The target is a B box-type domain-containing protein from Thermoproteaceae.

Target sequence: MKCEICLINEASRVCRICGRHVCLDDYDEGRGICSICSSTLCYICGERLAVSLCARCGKPICRVHSVRVGLIRYCLNCAKELGVLKQPSHQSTGIPQ

Starting antibody Fv: VH: QVQLQQSGAELVKPGASVKISCKASGVTFTDVDFNWVKQRPGKGLEWIGQINLYNGKTNYNGKFKGKATLTADKSSSTAYMQLSSLSSEDSAVYFCARSDVENNQKEMDYWGQGTSVTVSS VL: DIQMTQTTSSLSASLGDRVTISCRASQDVLFRLNWYQQKPDGTVKLLIYYIRVLQSGVPSRFSGSGSGTDYSLTISNLEQEDIATYFCQQDVTKRYTFGGGTKLEIK

The predicted pose of the binder on its target:
């Protein structure tokens, strides 16, 4: 079976995030994911796929490490600096810091 | 400060081989890839391949397999590219550029000055 | 391979102008879109990564935008030192590819 990324080498691994069958050249052994998934990880956790870029700093962020404001997202670091995170942990709702 | 210093210009005959070097200095000798990029006049930039300085792992653009051979010497922080069976199509400026594998947020963030290779019949 | 297309090969503008350079990818590059500047002396440097994040030392008059397959580099308040050729590039796969470049000249 040919690698689904390069289409040249024989596939020998399966990405745990997207399920692509890939060769060793297109595989991150440490994370168990293909090179495409590896290149699109959240800059904060390095584990989850980014769903957008932070509207302020531009870095890739996942749902867990971001705050959504309408149609855009801020990373947790920029959200703190902009004051988008309103409530301390003792409030009834809110995103933990 | 990261600096990449490439070897000097080469004037060579068709059919020969040439080996050019790229030496890194500064505080970047953790886990880095050295990339090589070809630029012919009017053709833009073509990525040739990369080599990891630490473990020697290579990844080549298929167009350049058999043409380019990448090696590295981690003790001197130097990457090498050998071009074989030279023809006029190999006349170009060749750049090295580094990528920080450990802080993998950006690729080819520092570039060498380029090495001109001229193949003269 | 992912093909990167810059349909405008050269572009002339006046000092102080706002200039936009376009780049199109043959498929979605998933946030992995970079811009490089090559000065007339041949030196190359990274300007922008992740579509719009400025590399350290790059003036704020440079900005990037786009998503999916369509991307732009914008230079506001054009200066003499901005005479260069600009290349887009994708690194979503390990088969990195560049656009053909857009040469910017000042009238």
């Amino acid at each position: 079976m040919k690698c689904e990324i390069c289409l040249i080498n024989e596939a020998s691994r399966v990405c745990r995030i997207c399920g692509r069958h890939v060769c060793l050249d297109d595989y991150d052994e440490g994370r168990g994911i293909c090179s495409i998934c590896s290149s699109t990880l959240c800059y904060i956790c390095g584990e989850r796929l980014a769903v957008s870029l932070c509207a302020r700093c531009g870095k890739p962020i996942c749902r867990v490490h971001s705050v959504r404001v309408g149609l855009i997202r801020y990373c947790l670091n920029c959200a703190k600096e902009l004051g988008v995170l309103k409530q301390p942990s003792h409030q009834s709702t809110g995103i933990p810091q | 400060q990261v600096q990449l210093q490439q070897s000097g210009a080469e004037l060579v005959k068709p059919g020969a081989s040439v080996k050019i070097s790229c030496k890194a200095s500064g505080v970047t000798f953790t886990d880095v890839d050295f990339n090589w990029v070809k630029q012919r006049p009017g053709k833009g930039l073509e990525w040739i391949g990369q080599i990891n300085l630490y473990n020697g792992k290579t990844n080549y653009n298929g167009k350049f397999k058999g043409k380019a051979t990448l090696t590295a010497d981690k003790s001197s922080s130097t990457a090498y590219m050998q071009l074989s069976s030279l023809s006029s199509e190999d006349s170009a400026v060749y750049f090295c550029a580094r990528s920080d594998v450990e802080n993998n947020q950006k690729e080819m963030d520092y570039w060498g000055q380029g090495t001109s290779v001229t193949v003269s019949s | 391979d992912i093909q990167m297309t810059q349909t405008t090969s050269s572009l002339s503008a006046s000092l102080g102008d706002r200039v936009t350079i376009s780049c199109r990818a043959s498929q979605d590059v998933l946030f992995r879109l970079n811009w490089y500047q090559q000065k007339p002396d041949g030196t190359v440097k990274l300007l922008i990564y992740y579509i719009r994040v400025l590399q350290s030392g790059v003036p704020s008059r440079f900005s990037g935008s786009g998503s999916g397959t369509d991307y732009s580099l914008t230079i506001s308040n054009l200066e003499q030192e901005d005479i260069a050729t600009y290349f887009c590039q994708q690194d979503v796969t390990k088969r990195y590819t560049f656009g053909g470049g857009t040469k910017l000249e000042i009238k």

All structures and outcomes here are computed predictions, and none has been tested experimentally.

Round 1 makes the replacement L30K in VL (each chain is numbered sequentially). Leu30, in CDR-L1, rests against target Thr40. Predicted affinity declines sharply from the parent, which is the best design so far and here the starting Fv. The variant cannot be placed on the target with confidence. Trading a compact hydrophobic side chain for a flexible, charged one may be more than this particular parent can absorb.

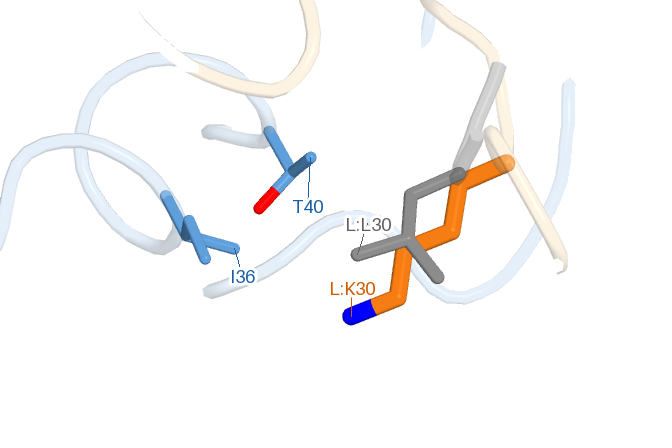
VL L30K laid onto the parent's pose near target Ile36 and Thr40, with the old side chain gray, the new one orange and the target's residues blue. Each close-up shows one of several predicted models, with close polar atoms joined by dashes; the text follows the consensus of the predictions, so the two can differ.

Round 2 tries D31N in VH, where Asp31 of CDR-H1 has no consistent contact with the target. The variant shows improved predicted binding and becomes the parent. Asn31 makes no lasting contact either, but VH Lys65 gains a salt bridge to target Asp25, while VL Phe31 lets go of target Val51. The benefit looks indirect, perhaps because removing a negative charge eases the approach to the target's acidic patch.

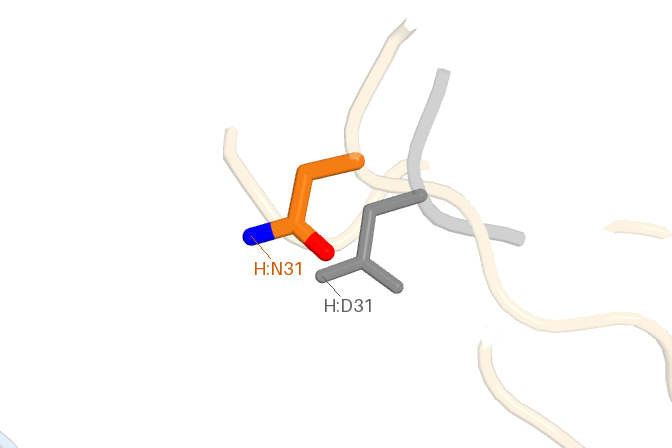
VH D31N, with no target residue close enough to draw.

Round 3 is Y96W in VL. Tyr96 lies in CDR-L3 and has no regular partner on the target. Modelled binding after the replacement is greatly reduced. Trp96 finds no partner either. Elsewhere, VH Lys106 meets target Ser39 and VL Lys94 meets target Asp25 and Asp26, while VL Arg52 loses its hydrogen bond to the backbone of target Cys54. The larger ring may disturb how the loops sit, though the contacts alone do not explain the drop.

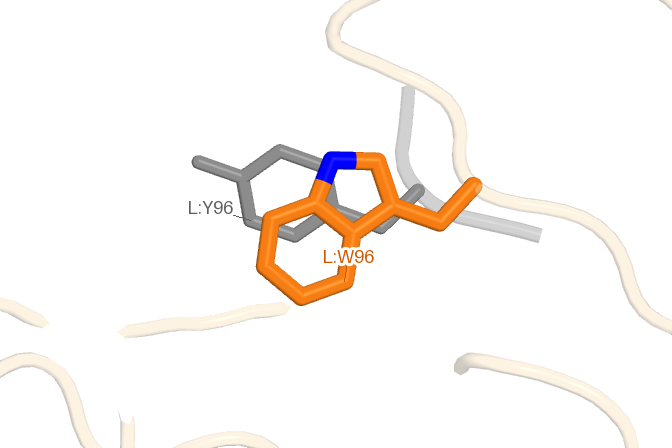
VL Y96W, with no target residue within drawing range.

Round 4 puts Q105L into CDR-H3 of VH, where Gln105 does not consistently touch the target. Engagement with the target is predicted to fade. Leu105 settles against target Tyr43, Lys59 and Pro60, and VL Tyr50 adds contact with target Leu53 and a hydrogen bond to the target's Ser39 backbone. However, the salt bridge from VH Lys65 to target Asp25 disappears. New packing on one side may come at the expense of the fit on the other.

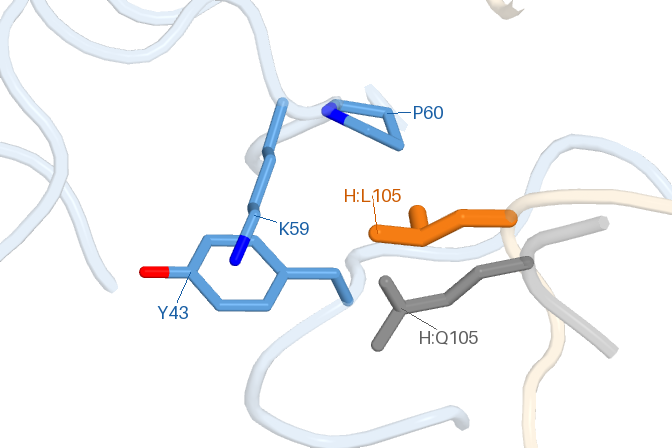
VH Q105L beside target Tyr43, Lys59 and Pro60.

Round 5 tests R52I in VL. Arg52, in CDR-L2, hydrogen bonds to the backbone of target Cys54. The prediction amounts to a major setback. No reliable bound arrangement emerges. Isoleucine's side chain cannot form that bond, and its rigid, branched hydrocarbon may be a poor neighbour for exposed polar backbone.

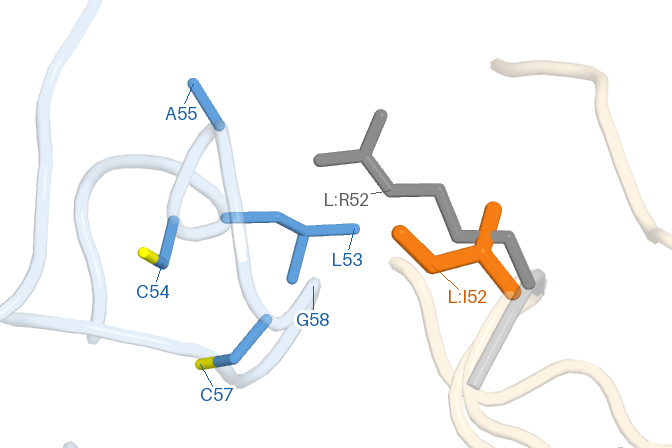
VL R52I overlaid on the parent's pose, with target Leu53, Cys54, Ala55, Cys57 and Gly58.

Round 6 moves to the VL framework with Y49Q, at a tyrosine that has no stable target contact. Computed affinity declines from the parent. Gln49 also stays out of contact, although VL Asp1 and Gln27 gain hydrogen bonds to the target backbone at Cys6 and Ile5, respectively, and VL Val92 reaches target Ile36. Those gains do not account for the result. Possibly the aromatic ring supports the neighbouring CDR-L2.

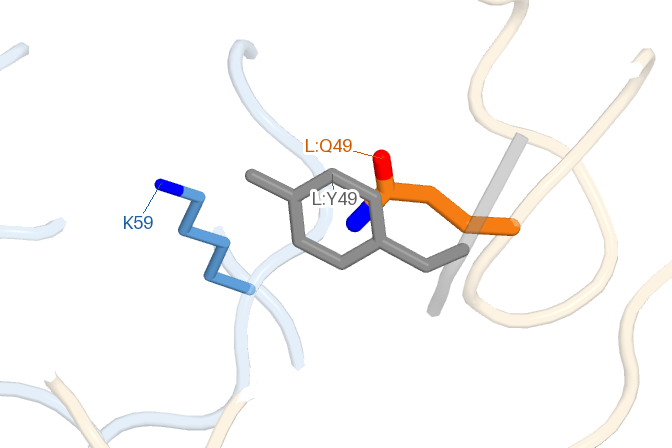
VL Y49Q near target Lys59.

Round 7 introduces T93H in VL, where Thr93 of CDR-L3 nestles against target Ile5 and Ile36. The variant shows much weaker predicted binding. His93 keeps the contact with Ile5 but loses Ile36. A small, branched threonine probably fits between the two isoleucines in a way that a wider, flat imidazole cannot.

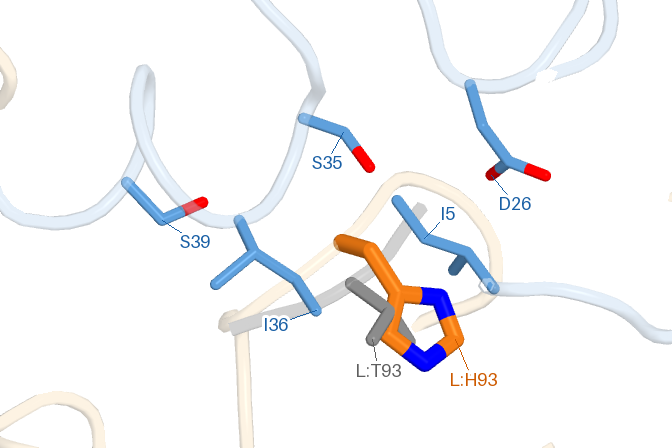
VL T93H among target Ile5, Asp26, Ser35, Ile36 and Ser39.

Round 8 makes R95K in the same VL loop. In the parent, Arg95 lies against target Cys6 and forms a salt bridge with target Asp26. Binding after this replacement is expected to be far weaker. The variant has no dependable docking position. Since lysine keeps the positive charge, arginine's reach or its broad guanidinium group seems to matter, whether at the interface or in shaping the loop.

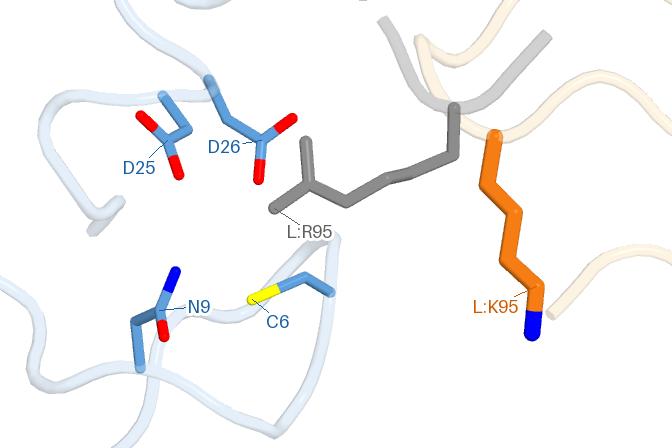
VL R95K with target Cys6, Asn9, Asp25 and Asp26.

Round 9 tries I51W in VL, where Ile51 of CDR-L2 only grazes target Leu53. Modelled engagement falls away steeply. The complex is too uncertain to assign new contacts. A light contact does not imply spare room, and tryptophan may crowd the target or distort its own loop.

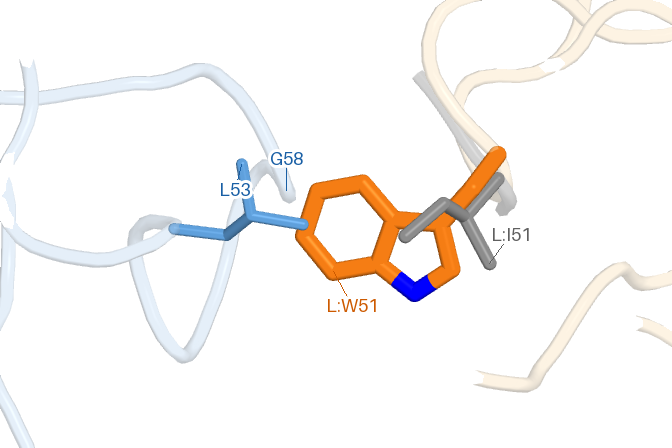
VL I51W superimposed on the parent's pose, near target Leu53 and Gly58.

Round 10 returns to VL Arg52 and its hydrogen bond to the target's Cys54 backbone, this time with R52H. In sum, it is a predicted setback. His52 leans on target Gly58 in place of that bond, and VH Lys65 loses its salt bridge to target Asp25. The shorter ring probably cannot reach the same backbone, and accommodating it may shift the Fv.

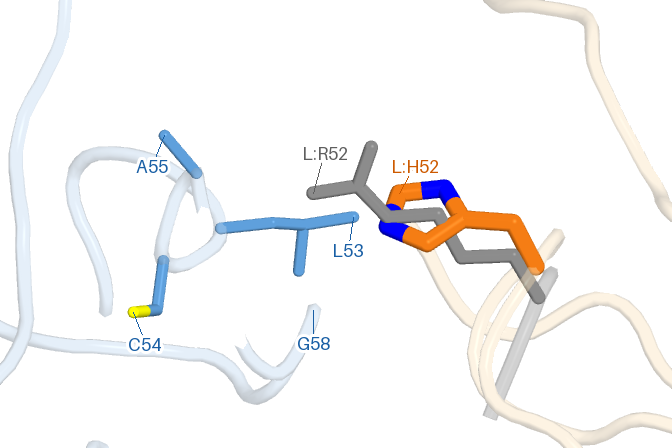
VL R52H next to target Leu53, Cys54, Ala55 and Gly58.

Round 11 is V92L in VL. Val92, in CDR-L3, uses its backbone to hydrogen bond with target Ser39. Predicted affinity improves over the parent, so the replacement is carried forward alongside VH D31N. Leu92 retains the hydrogen bond and adds packing against target Ile36. Its extra carbon plausibly bridges the gap to this hydrophobic helix residue while leaving the backbone interaction intact.

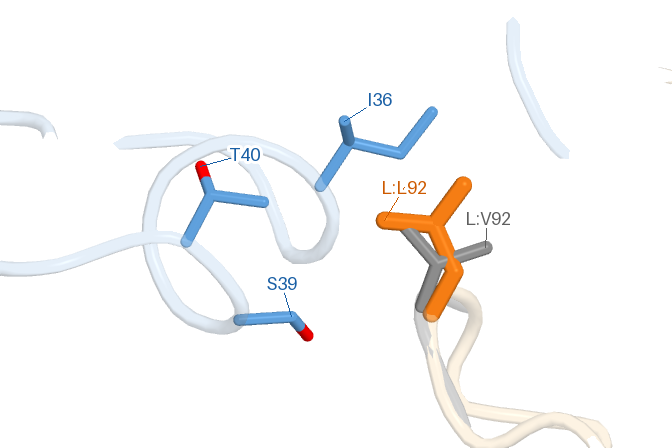
VL V92L with target Ile36, Ser39 and Thr40.

Round 12 tests Y50Q in VL, where Tyr50 of CDR-L2 lies across target Lys59 and Pro60. The variant shows strongly reduced binding in the prediction. It settles into no convincing pose. An aromatic ring offers a broad face to proline and to lysine's hydrocarbon stem, which a narrow, polar glutamine is unlikely to reproduce.

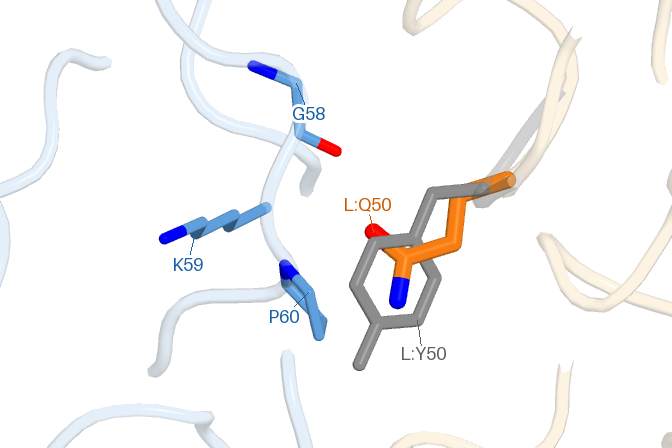
VL Y50Q beside target Gly58, Lys59 and Pro60.

Round 13 applies VL L30K to the current parent, in which Leu30 still touches target Thr40. Computed binding is essentially unchanged, and the parent is kept. Lys30 maintains the Thr40 contact, presumably through its methylene groups, while VL Arg95 loses both target Cys6 and the salt bridge to target Asp26. The contrast with round 1 suggests that a parent carrying both VH D31N and VL V92L is more tolerant here. It also suggests that losing the Arg95 contacts is not, by itself, the explanation for round 8.

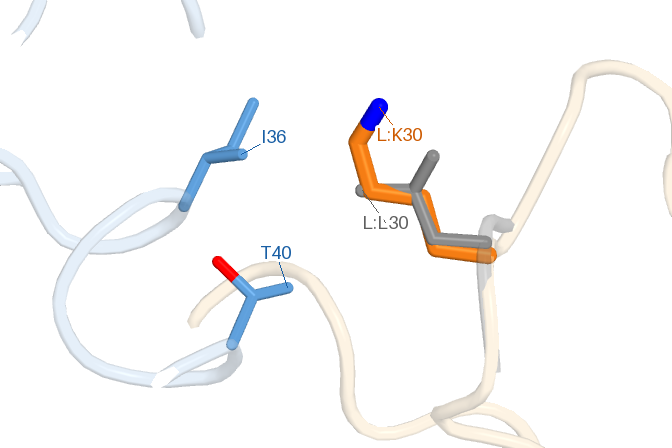
VL L30K near target Ile36 and Thr40.

Round 14 makes R52S in VL, again replacing the arginine that bonds to the backbone of target Cys54. Engagement is predicted to remain about steady, and the parent stays. Ser52 just brushes target Gly58, VL Lys94 picks up packing with target Asp25, and VL Arg95 comes off target Cys6. The Cys54 bond therefore appears dispensable in this parent, at least when the substitute is small and polar.

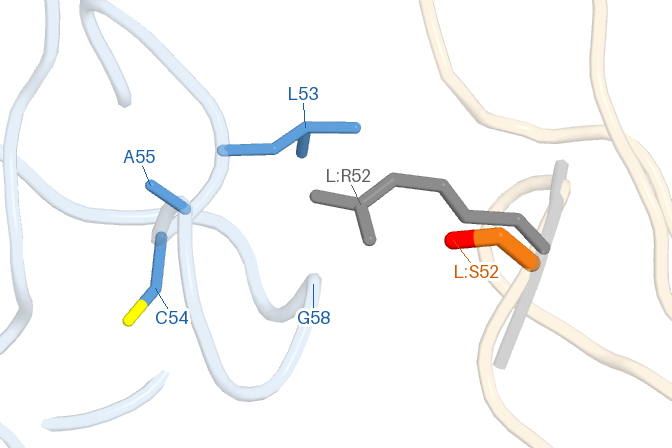
VL R52S with target Leu53, Cys54, Ala55 and Gly58.

Round 15 tries F31L in VL. Phe31, in CDR-L1, sits against target Thr40, Ala50, Leu53 and Pro60. The computed result is a severe setback. No trustworthy binding mode is found. Leucine is still hydrophobic, so the likely problem is shape and size: it lacks the flat ring that spans this largely nonpolar patch.

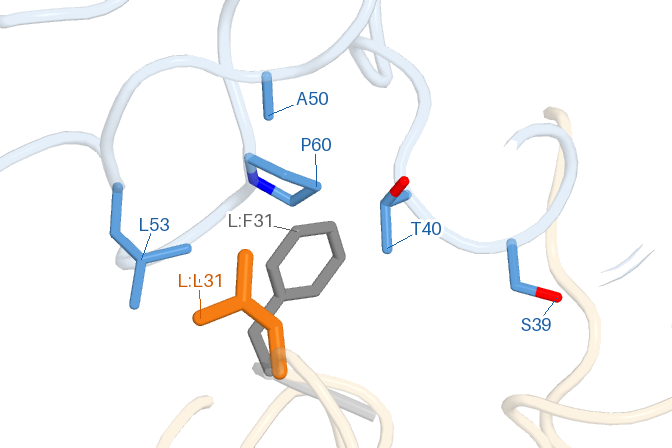
VL F31L among target Ser39, Thr40, Ala50, Leu53 and Pro60.

Round 16 tests R52L in VL, where the parent's Arg52 holds the target's Cys54 backbone. Predicted affinity declines from the parent. Leu52 makes only glancing contact with target Leu53 and Gly58, and VL Arg95 loses its packing against target Cys6. Serine gives up the same interactions without a clear cost, so the trouble is more probably nonpolar bulk beside polar backbone, with little packing in return.

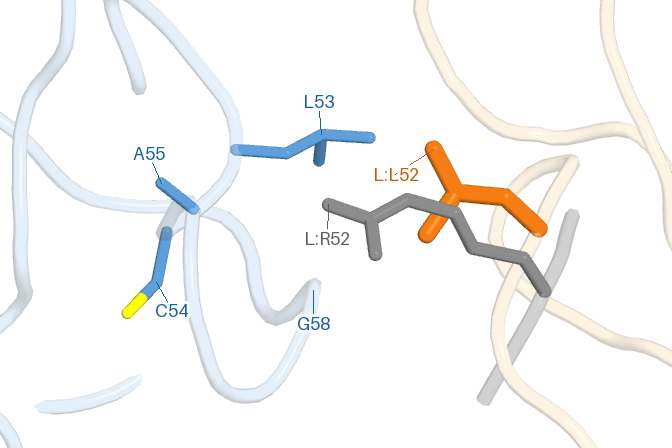
VL R52L near target Leu53, Cys54, Ala55 and Gly58.

The best design overall is the one from round 11, carrying VH D31N and VL V92L. It is predicted to bind far better than the starting Fv, with moderate confidence in the modelled interface.

Final Fv: VH: QVQLQQSGAELVKPGASVKISCKASGVTFTNVDFNWVKQRPGKGLEWIGQINLYNGKTNYNGKFKGKATLTADKSSSTAYMQLSSLSSEDSAVYFCARSDVENNQKEMDYWGQGTSVTVSS VL: DIQMTQTTSSLSASLGDRVTISCRASQDVLFRLNWYQQKPDGTVKLLIYYIRVLQSGVPSRFSGSGSGTDYSLTISNLEQEDIATYFCQQDLTKRYTFGGGTKLEIK

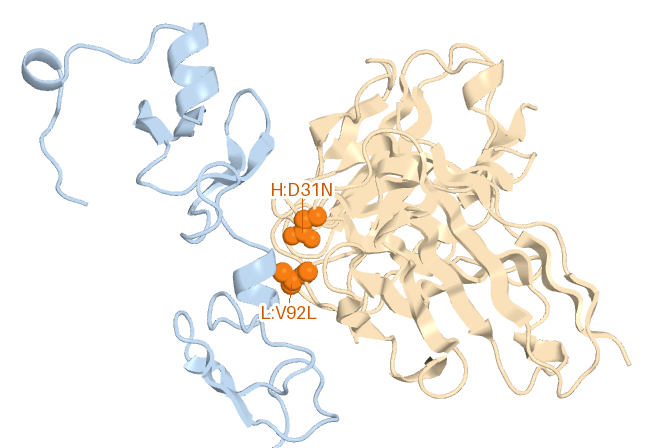
The whole final complex, with the target pale blue, the binder pale orange and the side chains of VH D31N and VL V92L as orange spheres.

For this target, the predictions favor an interface carried mainly by VL. They call for aromatic rings at VL 31 and 50, with phenylalanine covering target Thr40, Ala50, Leu53 and Pro60, and tyrosine covering target Lys59 and Pro60. In VL CDR-L3 they prefer Leu92 to reach target Ile36, a compact Thr93 beside target Ile5, and arginine over lysine at 95, near target Cys6 and Asp26. Target Ser39 is a hub for hydrogen bonds from VL Arg32, VH Lys106 and the VL Leu92 backbone, although no replacement tests those bonds directly.

In VH, neutral asparagine is favored over aspartate at 31, apparently indirectly, and it comes with a salt bridge from VH Lys65 to target Asp25. VL 52 accepts arginine or a small, polar serine, whereas isoleucine, leucine and histidine all lower predicted binding. Leucine is the safer choice at VL 30, since tolerance of lysine depends on the parent. The predictions also argue against tryptophan at VL 51 or 96, glutamine at VL 49 and leucine at VH 105. These positions touch the target little or not at all in the parent, yet the replacements weaken modelled binding, even when new contacts appear.